Nanobody design against an ATP-grasp domain-containing protein

The target is an ATP-grasp domain-containing protein from Hyphomicrobiales.

Target sequence: MAQSDFVRYSGGMTQDQDIPNNVKRAVEKVLRDRLGPAGFSGADIRADRDVDGDPILLVDVNYNFVDRPISSKITFGLPTEVRKALISLGESRFPQIRHHFNEQQKIAS

Starting nanobody, numbered sequentially along the chain: DVQLQASGGGSVQAGGSLRLSCVASQNLSSFYEMGWYRQVPGSQRERVALILDDFTNYAGSVEGRFTISRDNAKNSIYLQMNNLKPEDSAVYYCRAYGDKKYWGQGTQVTVSS

All structures and binding outcomes here are computed predictions, and none has been measured experimentally.

Trial 1. Q: The binder's Phe31 in CDR1 has no steady target contact, while its Tyr97 in CDR3 packs on target Phe94. What follows from changing phenylalanine 31 to histidine and tyrosine 97 to arginine? A: The design is predicted to bind better and becomes the template. In a shifted pose, His31 meets target Thr80, and Arg97 keeps the Phe94 contact while forming a salt bridge with target Asp50. Binder Arg95 pairs with target Asp54 and escapes the like charge of target Arg83. Better charge matching may help, though neither substitution is tested alone.

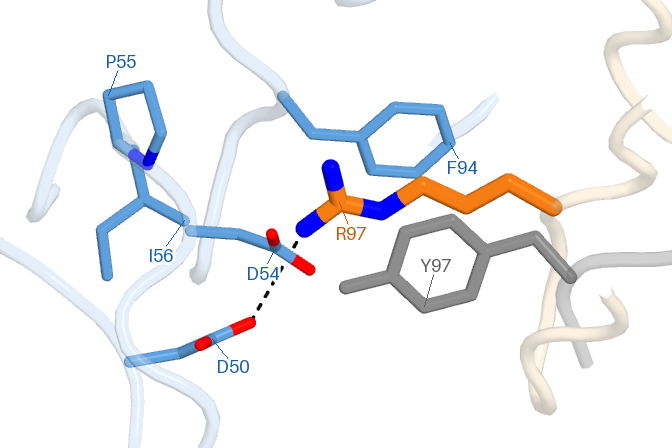
Tyrosine 97 to arginine, with the old side chain gray, the new one orange, and target residues including Asp50 and Phe94 blue. Dashes in these pictures mark polar contacts in a single prediction; the discussion ignores those that don't recur across predictions.

Trial 2. Q: In CDR2, Phe55 lies against the target's helical residues Lys84 and Ile87. How does phenylalanine 55 to isoleucine fare? A: It is predicted to bind more tightly, so the template takes Ile55. The partners stay the same and do not explain the gain, although a compact side chain may fit the helix more comfortably.

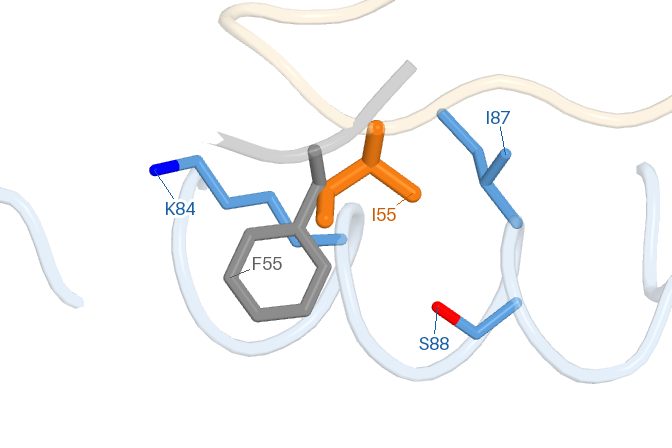
Phenylalanine 55 to isoleucine, with target Lys84, Ile87 and Ser88.

Trial 3. Q: Lys101 in CDR3 forms salt bridges with target Asp50, Asp52 and Asp54. What does lysine 101 to arginine do? A: The variant is predicted to bind more weakly and is dropped. Arg101 pairs only with Asp54, and binder Glu33 loses its packing on target Phe94. The charge is unchanged, so lysine's small, flexible tip probably fits among the carboxylates better than a flat guanidinium group.

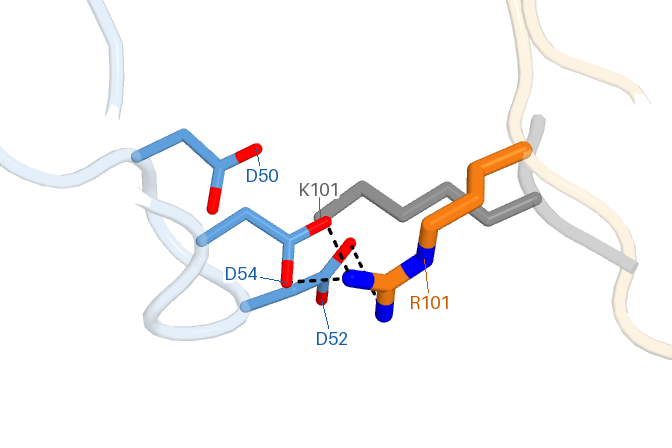
Lysine 101 to arginine, with target Asp50, Asp52 and Asp54.

Trial 4. Q: Gly98 in CDR3 has no steady target contact. What comes of glycine 98 to threonine? A: This design is predicted to bind worse, and glycine stays. Thr98 only grazes target Phe94, the pose shifts, and binder Arg95 loses its salt bridge to target Asp54. The loop may need glycine's small size or backbone freedom.

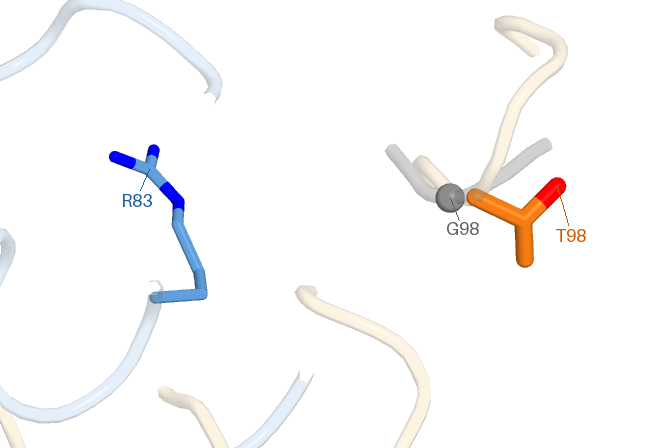
Glycine 98 to threonine, with target Arg83.

Trial 5. Q: Leu52 in CDR2 rests on target Thr80, Arg83, Lys84 and Ile87. What is the effect of leucine 52 to tyrosine? A: The variant is predicted to bind far more weakly and is discarded. No reliable pose emerges, so its contacts cannot be read. Plausibly the long, rigid ring cannot fit where leucine nestles against the helix.

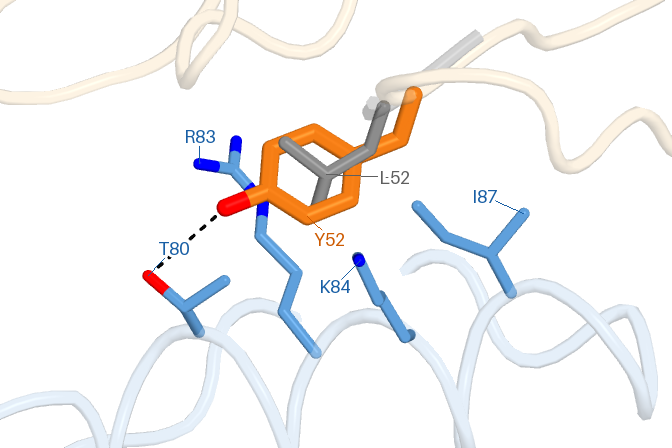
Leucine 52 to tyrosine, with target Thr80, Arg83, Lys84 and Ile87.

Trial 6. Q: Leu50, also in CDR2, makes no lasting contact with the target. What happens with leucine 50 to phenylalanine? A: The result is predicted to bind far more tightly and is the new template. Phe50 packs on target Ile87, which binder Glu33 and Leu52 leave as the pose shifts. Binder His31 gains packing on target Gly77 and a backbone hydrogen bond to target Thr80. The ring seems to reach a hydrophobic surface that leucine misses, outweighing a new like-charge approach between binder Arg47 and target Arg83.

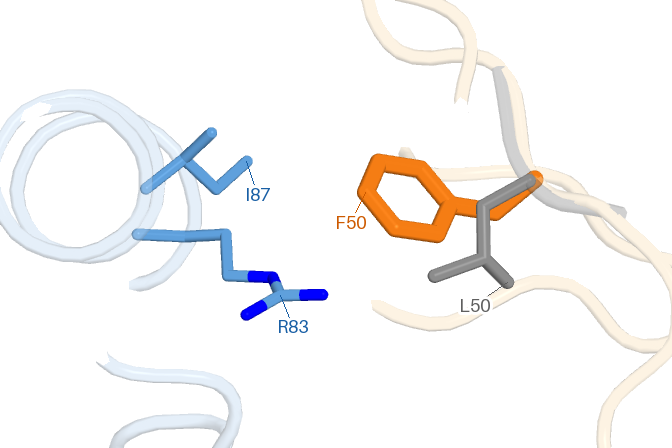
Leucine 50 to phenylalanine, with target Arg83 and Ile87 and the old binder laid onto the new pose.

Trial 7. Q: The binder's Phe50 now packs on target Ile87, and its Leu52 on target Thr80, Arg83 and Lys84. How do phenylalanine 50 to isoleucine and leucine 52 to threonine fare together? A: The pair is predicted to bind far worse, leaving the template unchanged. Thr52 keeps leucine's partners, but Ile50 only brushes Arg83 and Ile87, and binder Asp99 loses its hydrogen bond to the backbone of target Gly77. Smaller side chains probably cover the helix less well, though their separate effects are unknown.

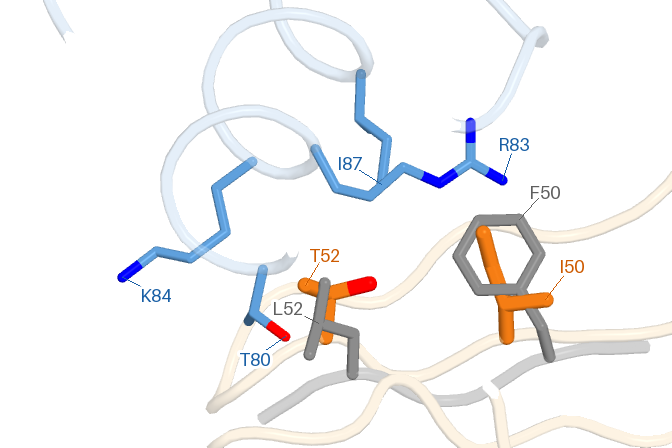
Phenylalanine 50 to isoleucine and leucine 52 to threonine, with target Thr80, Arg83, Lys84 and Ile87.

Trial 8. Q: Glu33 in CDR1 forms a salt bridge with target Arg83. What results from glutamate 33 to valine? A: The design is predicted to bind much more weakly and is set aside. Val33 packs on Arg83 and target Ile87, while the pose shifts and binder His31 rearranges its contacts. Hydrophobic packing apparently cannot replace a negative charge beside this arginine.

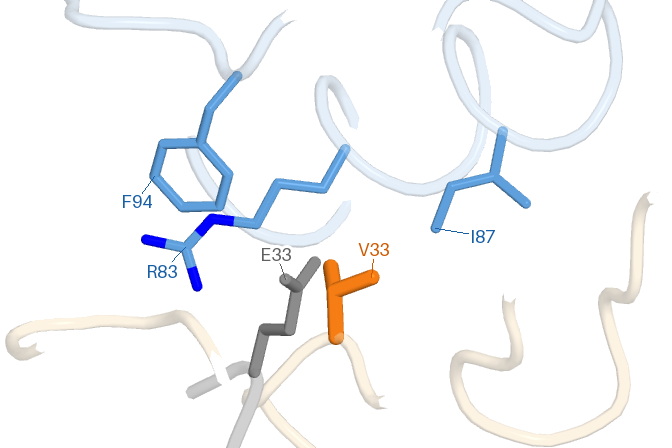
Glutamate 33 to valine, with target Arg83, Ile87 and Phe94.

Trial 9. Q: The binder's Arg97 pairs with target Asp50, packs on target Phe94 and hydrogen-bonds to target Gln96. What does arginine 97 to isoleucine bring? A: It is predicted to bind far worse, so arginine stays. Ile97 retains only the Phe94 packing. Hydrogen bonds from binder Asp99 to target Gly77 and from framework Trp103 to target Asp52 also disappear. The site likely needs arginine's charged tip as well as its nonpolar stem.

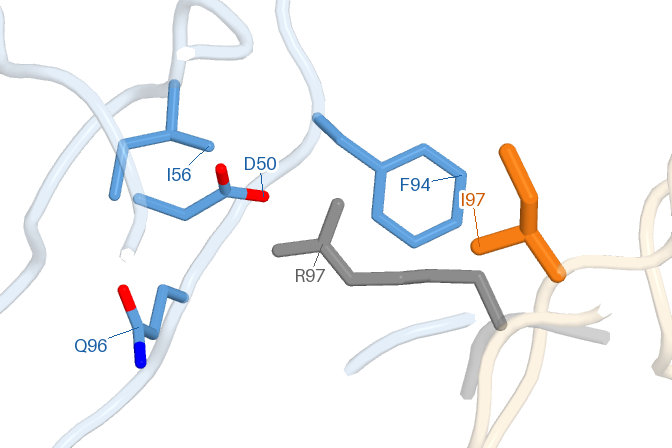
Arginine 97 to isoleucine, with target Asp50, Phe94 and Gln96.

Trial 10. Q: The template's Glu33 still pairs with target Arg83. What is the outcome of glutamate 33 to arginine? A: This variant is predicted to bind far more weakly and is not kept. It takes a different pose, with Arg33 pairing with target Asp54, packing on target Pro55 and Phe94, and hydrogen-bonding to the backbone of target Pro55 and Ser92. As with valine, losing the partner for Arg83 is the likely cost, perhaps compounded here by repulsion.

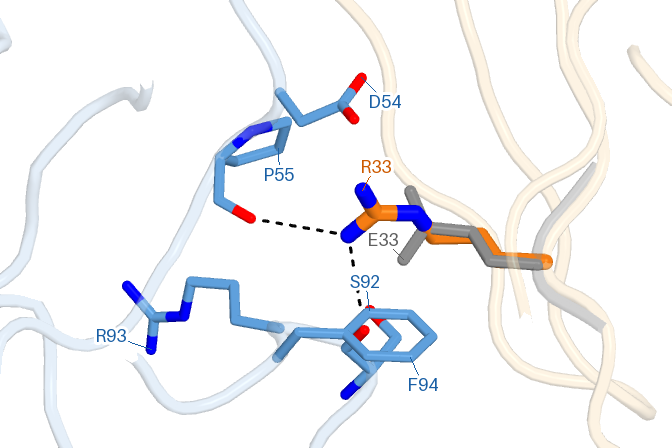
Glutamate 33 to arginine, with target Asp54, Pro55, Ser92 and Phe94 and the old binder laid onto the new pose.

Trial 11. Q: In the current template, Gly98 lightly touches target Pro79, Thr80 and Phe94. How does glycine 98 to isoleucine turn out? A: The design is predicted to bind much worse and is dropped. Ile98 makes only the same faint contacts, while the binder's Asp99 and Trp103 lose their hydrogen bonds to the target. A branched side chain may distort CDR3 without adding useful packing.

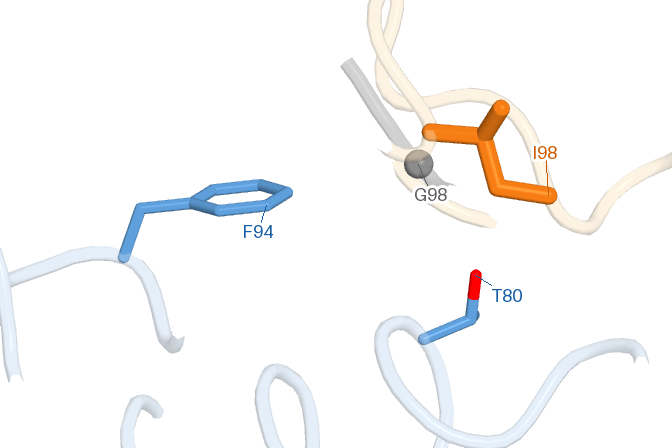
Glycine 98 to isoleucine, with target Thr80 and Phe94.

Trial 12. Q: With binder Gly98 now skimming target Pro79, Thr80 and Phe94, what does glycine 98 to threonine do on this template? A: It is predicted to bind far more weakly, and glycine again stays. Thr98 grazes only Phe94, and the same two hydrogen bonds vanish. Since polar and nonpolar replacements both cost them, the problem is probably geometric.

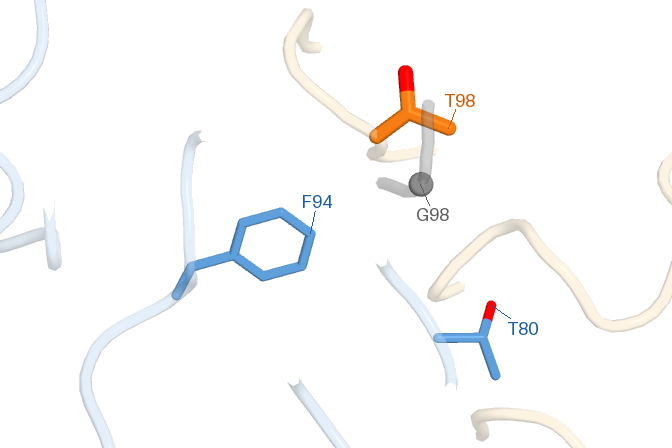
Glycine 98 to threonine, with target Thr80 and Phe94.

Trial 13. Q: Next to the lightly touching Gly98, binder Asp99 hydrogen-bonds to the backbone of target Gly77. What follows from glycine 98 to phenylalanine with aspartate 99 to threonine? A: Together they give a design predicted to bind far worse, which is discarded. Phe98 packs on target Pro79, but Thr99 merely brushes that proline, and the hydrogen bonds to Gly77 and from binder Trp103 are lost. Disturbed loop geometry is again plausible, though either substitution could be responsible.

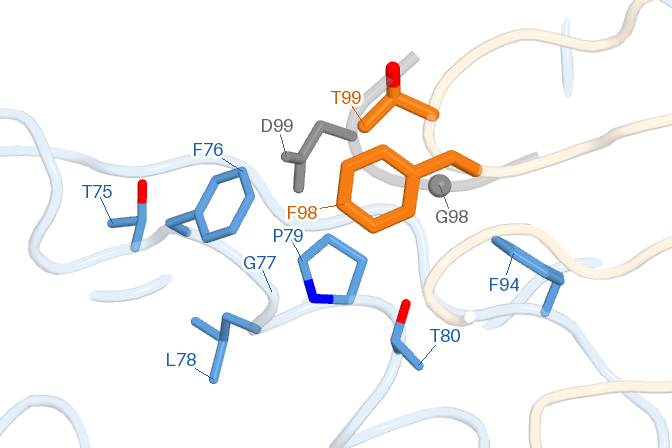
Glycine 98 to phenylalanine and aspartate 99 to threonine, with target Gly77, Pro79, Thr80 and Phe94.

Trial 14. Q: Tyr32 in CDR1 just reaches target Thr80, and binder Lys101 bridges target Asp50, Asp52 and Asp54. What comes of tyrosine 32 to leucine with lysine 101 to glutamine? A: The variant is predicted to bind more weakly, so the template stands. Leu32 has no steady contact, and Gln101 only hydrogen-bonds to target Asp52. Binder Arg95 picks up salt bridges to target Asp50 and Asp52, perhaps compensating in part. The lost charge is a likely cause, but Leu32 may contribute.

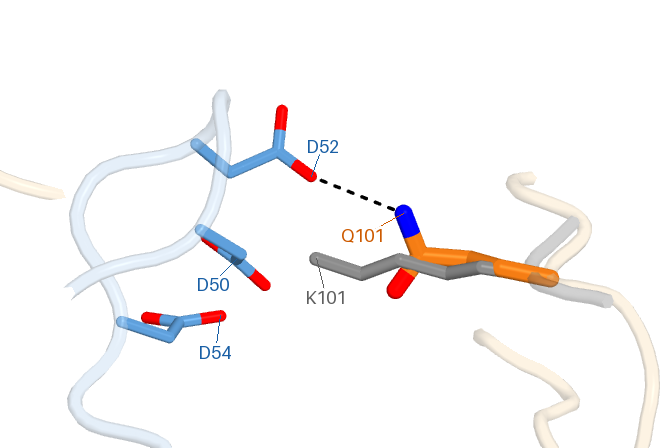
Lysine 101 to glutamine, with target Asp50, Asp52 and Asp54.

Trial 15. Q: The binder's His31 packs on target Gly77 and makes a backbone hydrogen bond to target Thr80. What is the effect of histidine 31 to asparagine? A: The design is predicted to bind about as well, and the template keeps histidine. Asn31 preserves both contacts, suggesting that neither needs the imidazole ring.

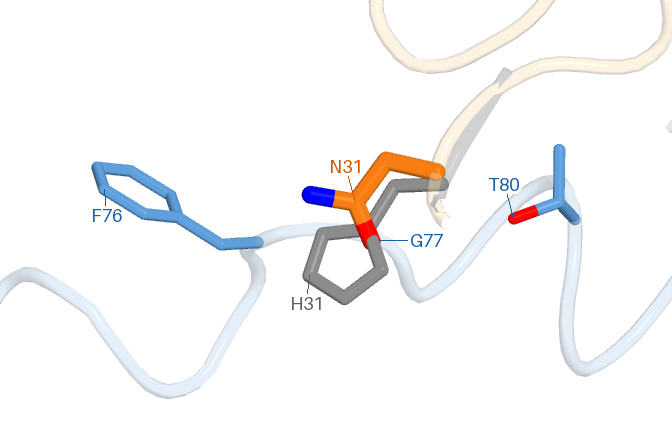
Histidine 31 to asparagine, with target Phe76, Gly77 and Thr80.

Trial 16. Q: The binder's His31 contacts target Gly77 and Thr80, and its Phe50 sits on target Ile87. What happens when histidine 31 to asparagine accompanies phenylalanine 50 to leucine? A: The combination is predicted to bind far more weakly and is dropped. The pose shifts, Asn31 only grazes Thr80, Leu50 scarcely reaches target Arg83, and binder Asp99 and Trp103 lose their hydrogen bonds. Because Asn31 alone is neutral, losing the ring at position 50 is the probable cause.

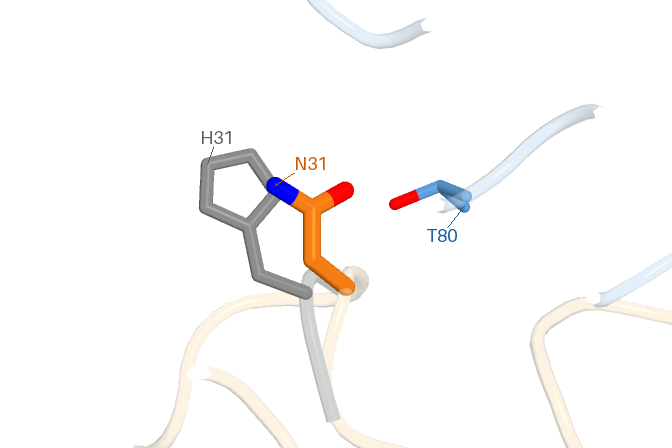
Histidine 31 to asparagine, with target Thr80 and the old binder laid onto the new pose.

Trial 17. Q: Given that binder Phe50 packs on target Ile87, how does phenylalanine 50 to tryptophan fare? A: It is predicted to bind about equally well, and phenylalanine stays. Trp50 also packs on Ile87, while binder Arg97 replaces Arg47 as the like charge near target Arg83. Either aromatic ring appears able to span the gap.

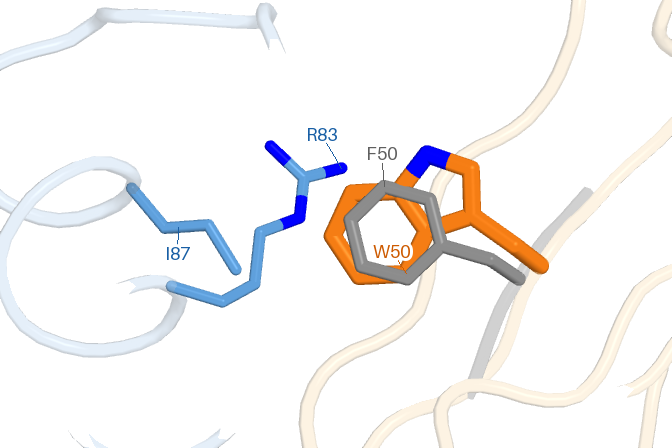
Phenylalanine 50 to tryptophan, with target Arg83 and Ile87.

The best design is the template from trial 6, carrying His31, Phe50, Ile55 and Arg97. It is predicted to bind far better than the starting nanobody, and its interface is modelled with confidence.

Final sequence: DVQLQASGGGSVQAGGSLRLSCVASQNLSSHYEMGWYRQVPGSQRERVAFILDDITNYAGSVEGRFTISRDNAKNSIYLQMNNLKPEDSAVYYCRARGDKKYWGQGTQVTVSS

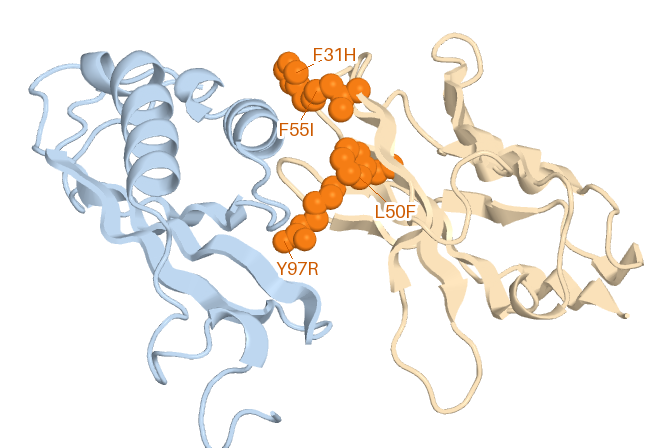
The final complex, with the target pale blue, the binder pale orange and side chains that differ from the start as orange spheres.

Against the target's helix, the predictions favor close packing alongside negative charges. Binder position 50 wants phenylalanine or tryptophan on target Ile87, with leucine at 52 and isoleucine at 55 packing nearby. Binder Glu33 pairs with target Arg83, and binder Asp53, never varied, pairs with target Lys84.

At the target's acidic patch of Asp50, Asp52 and Asp54, the predictions favor lysine at binder position 101 and arginine at 97, which also packs on target Phe94. Glycine at binder position 98 appears to preserve the hydrogen bonds from Asp99 to target Gly77 and from Trp103 to target Asp52. Binder position 31 accepts histidine or asparagine.

The predictions advise against aliphatic residues at binder position 50, tyrosine at 52, larger residues at 98, removing the charge at 33 or 97, and replacing lysine at 101, even with arginine.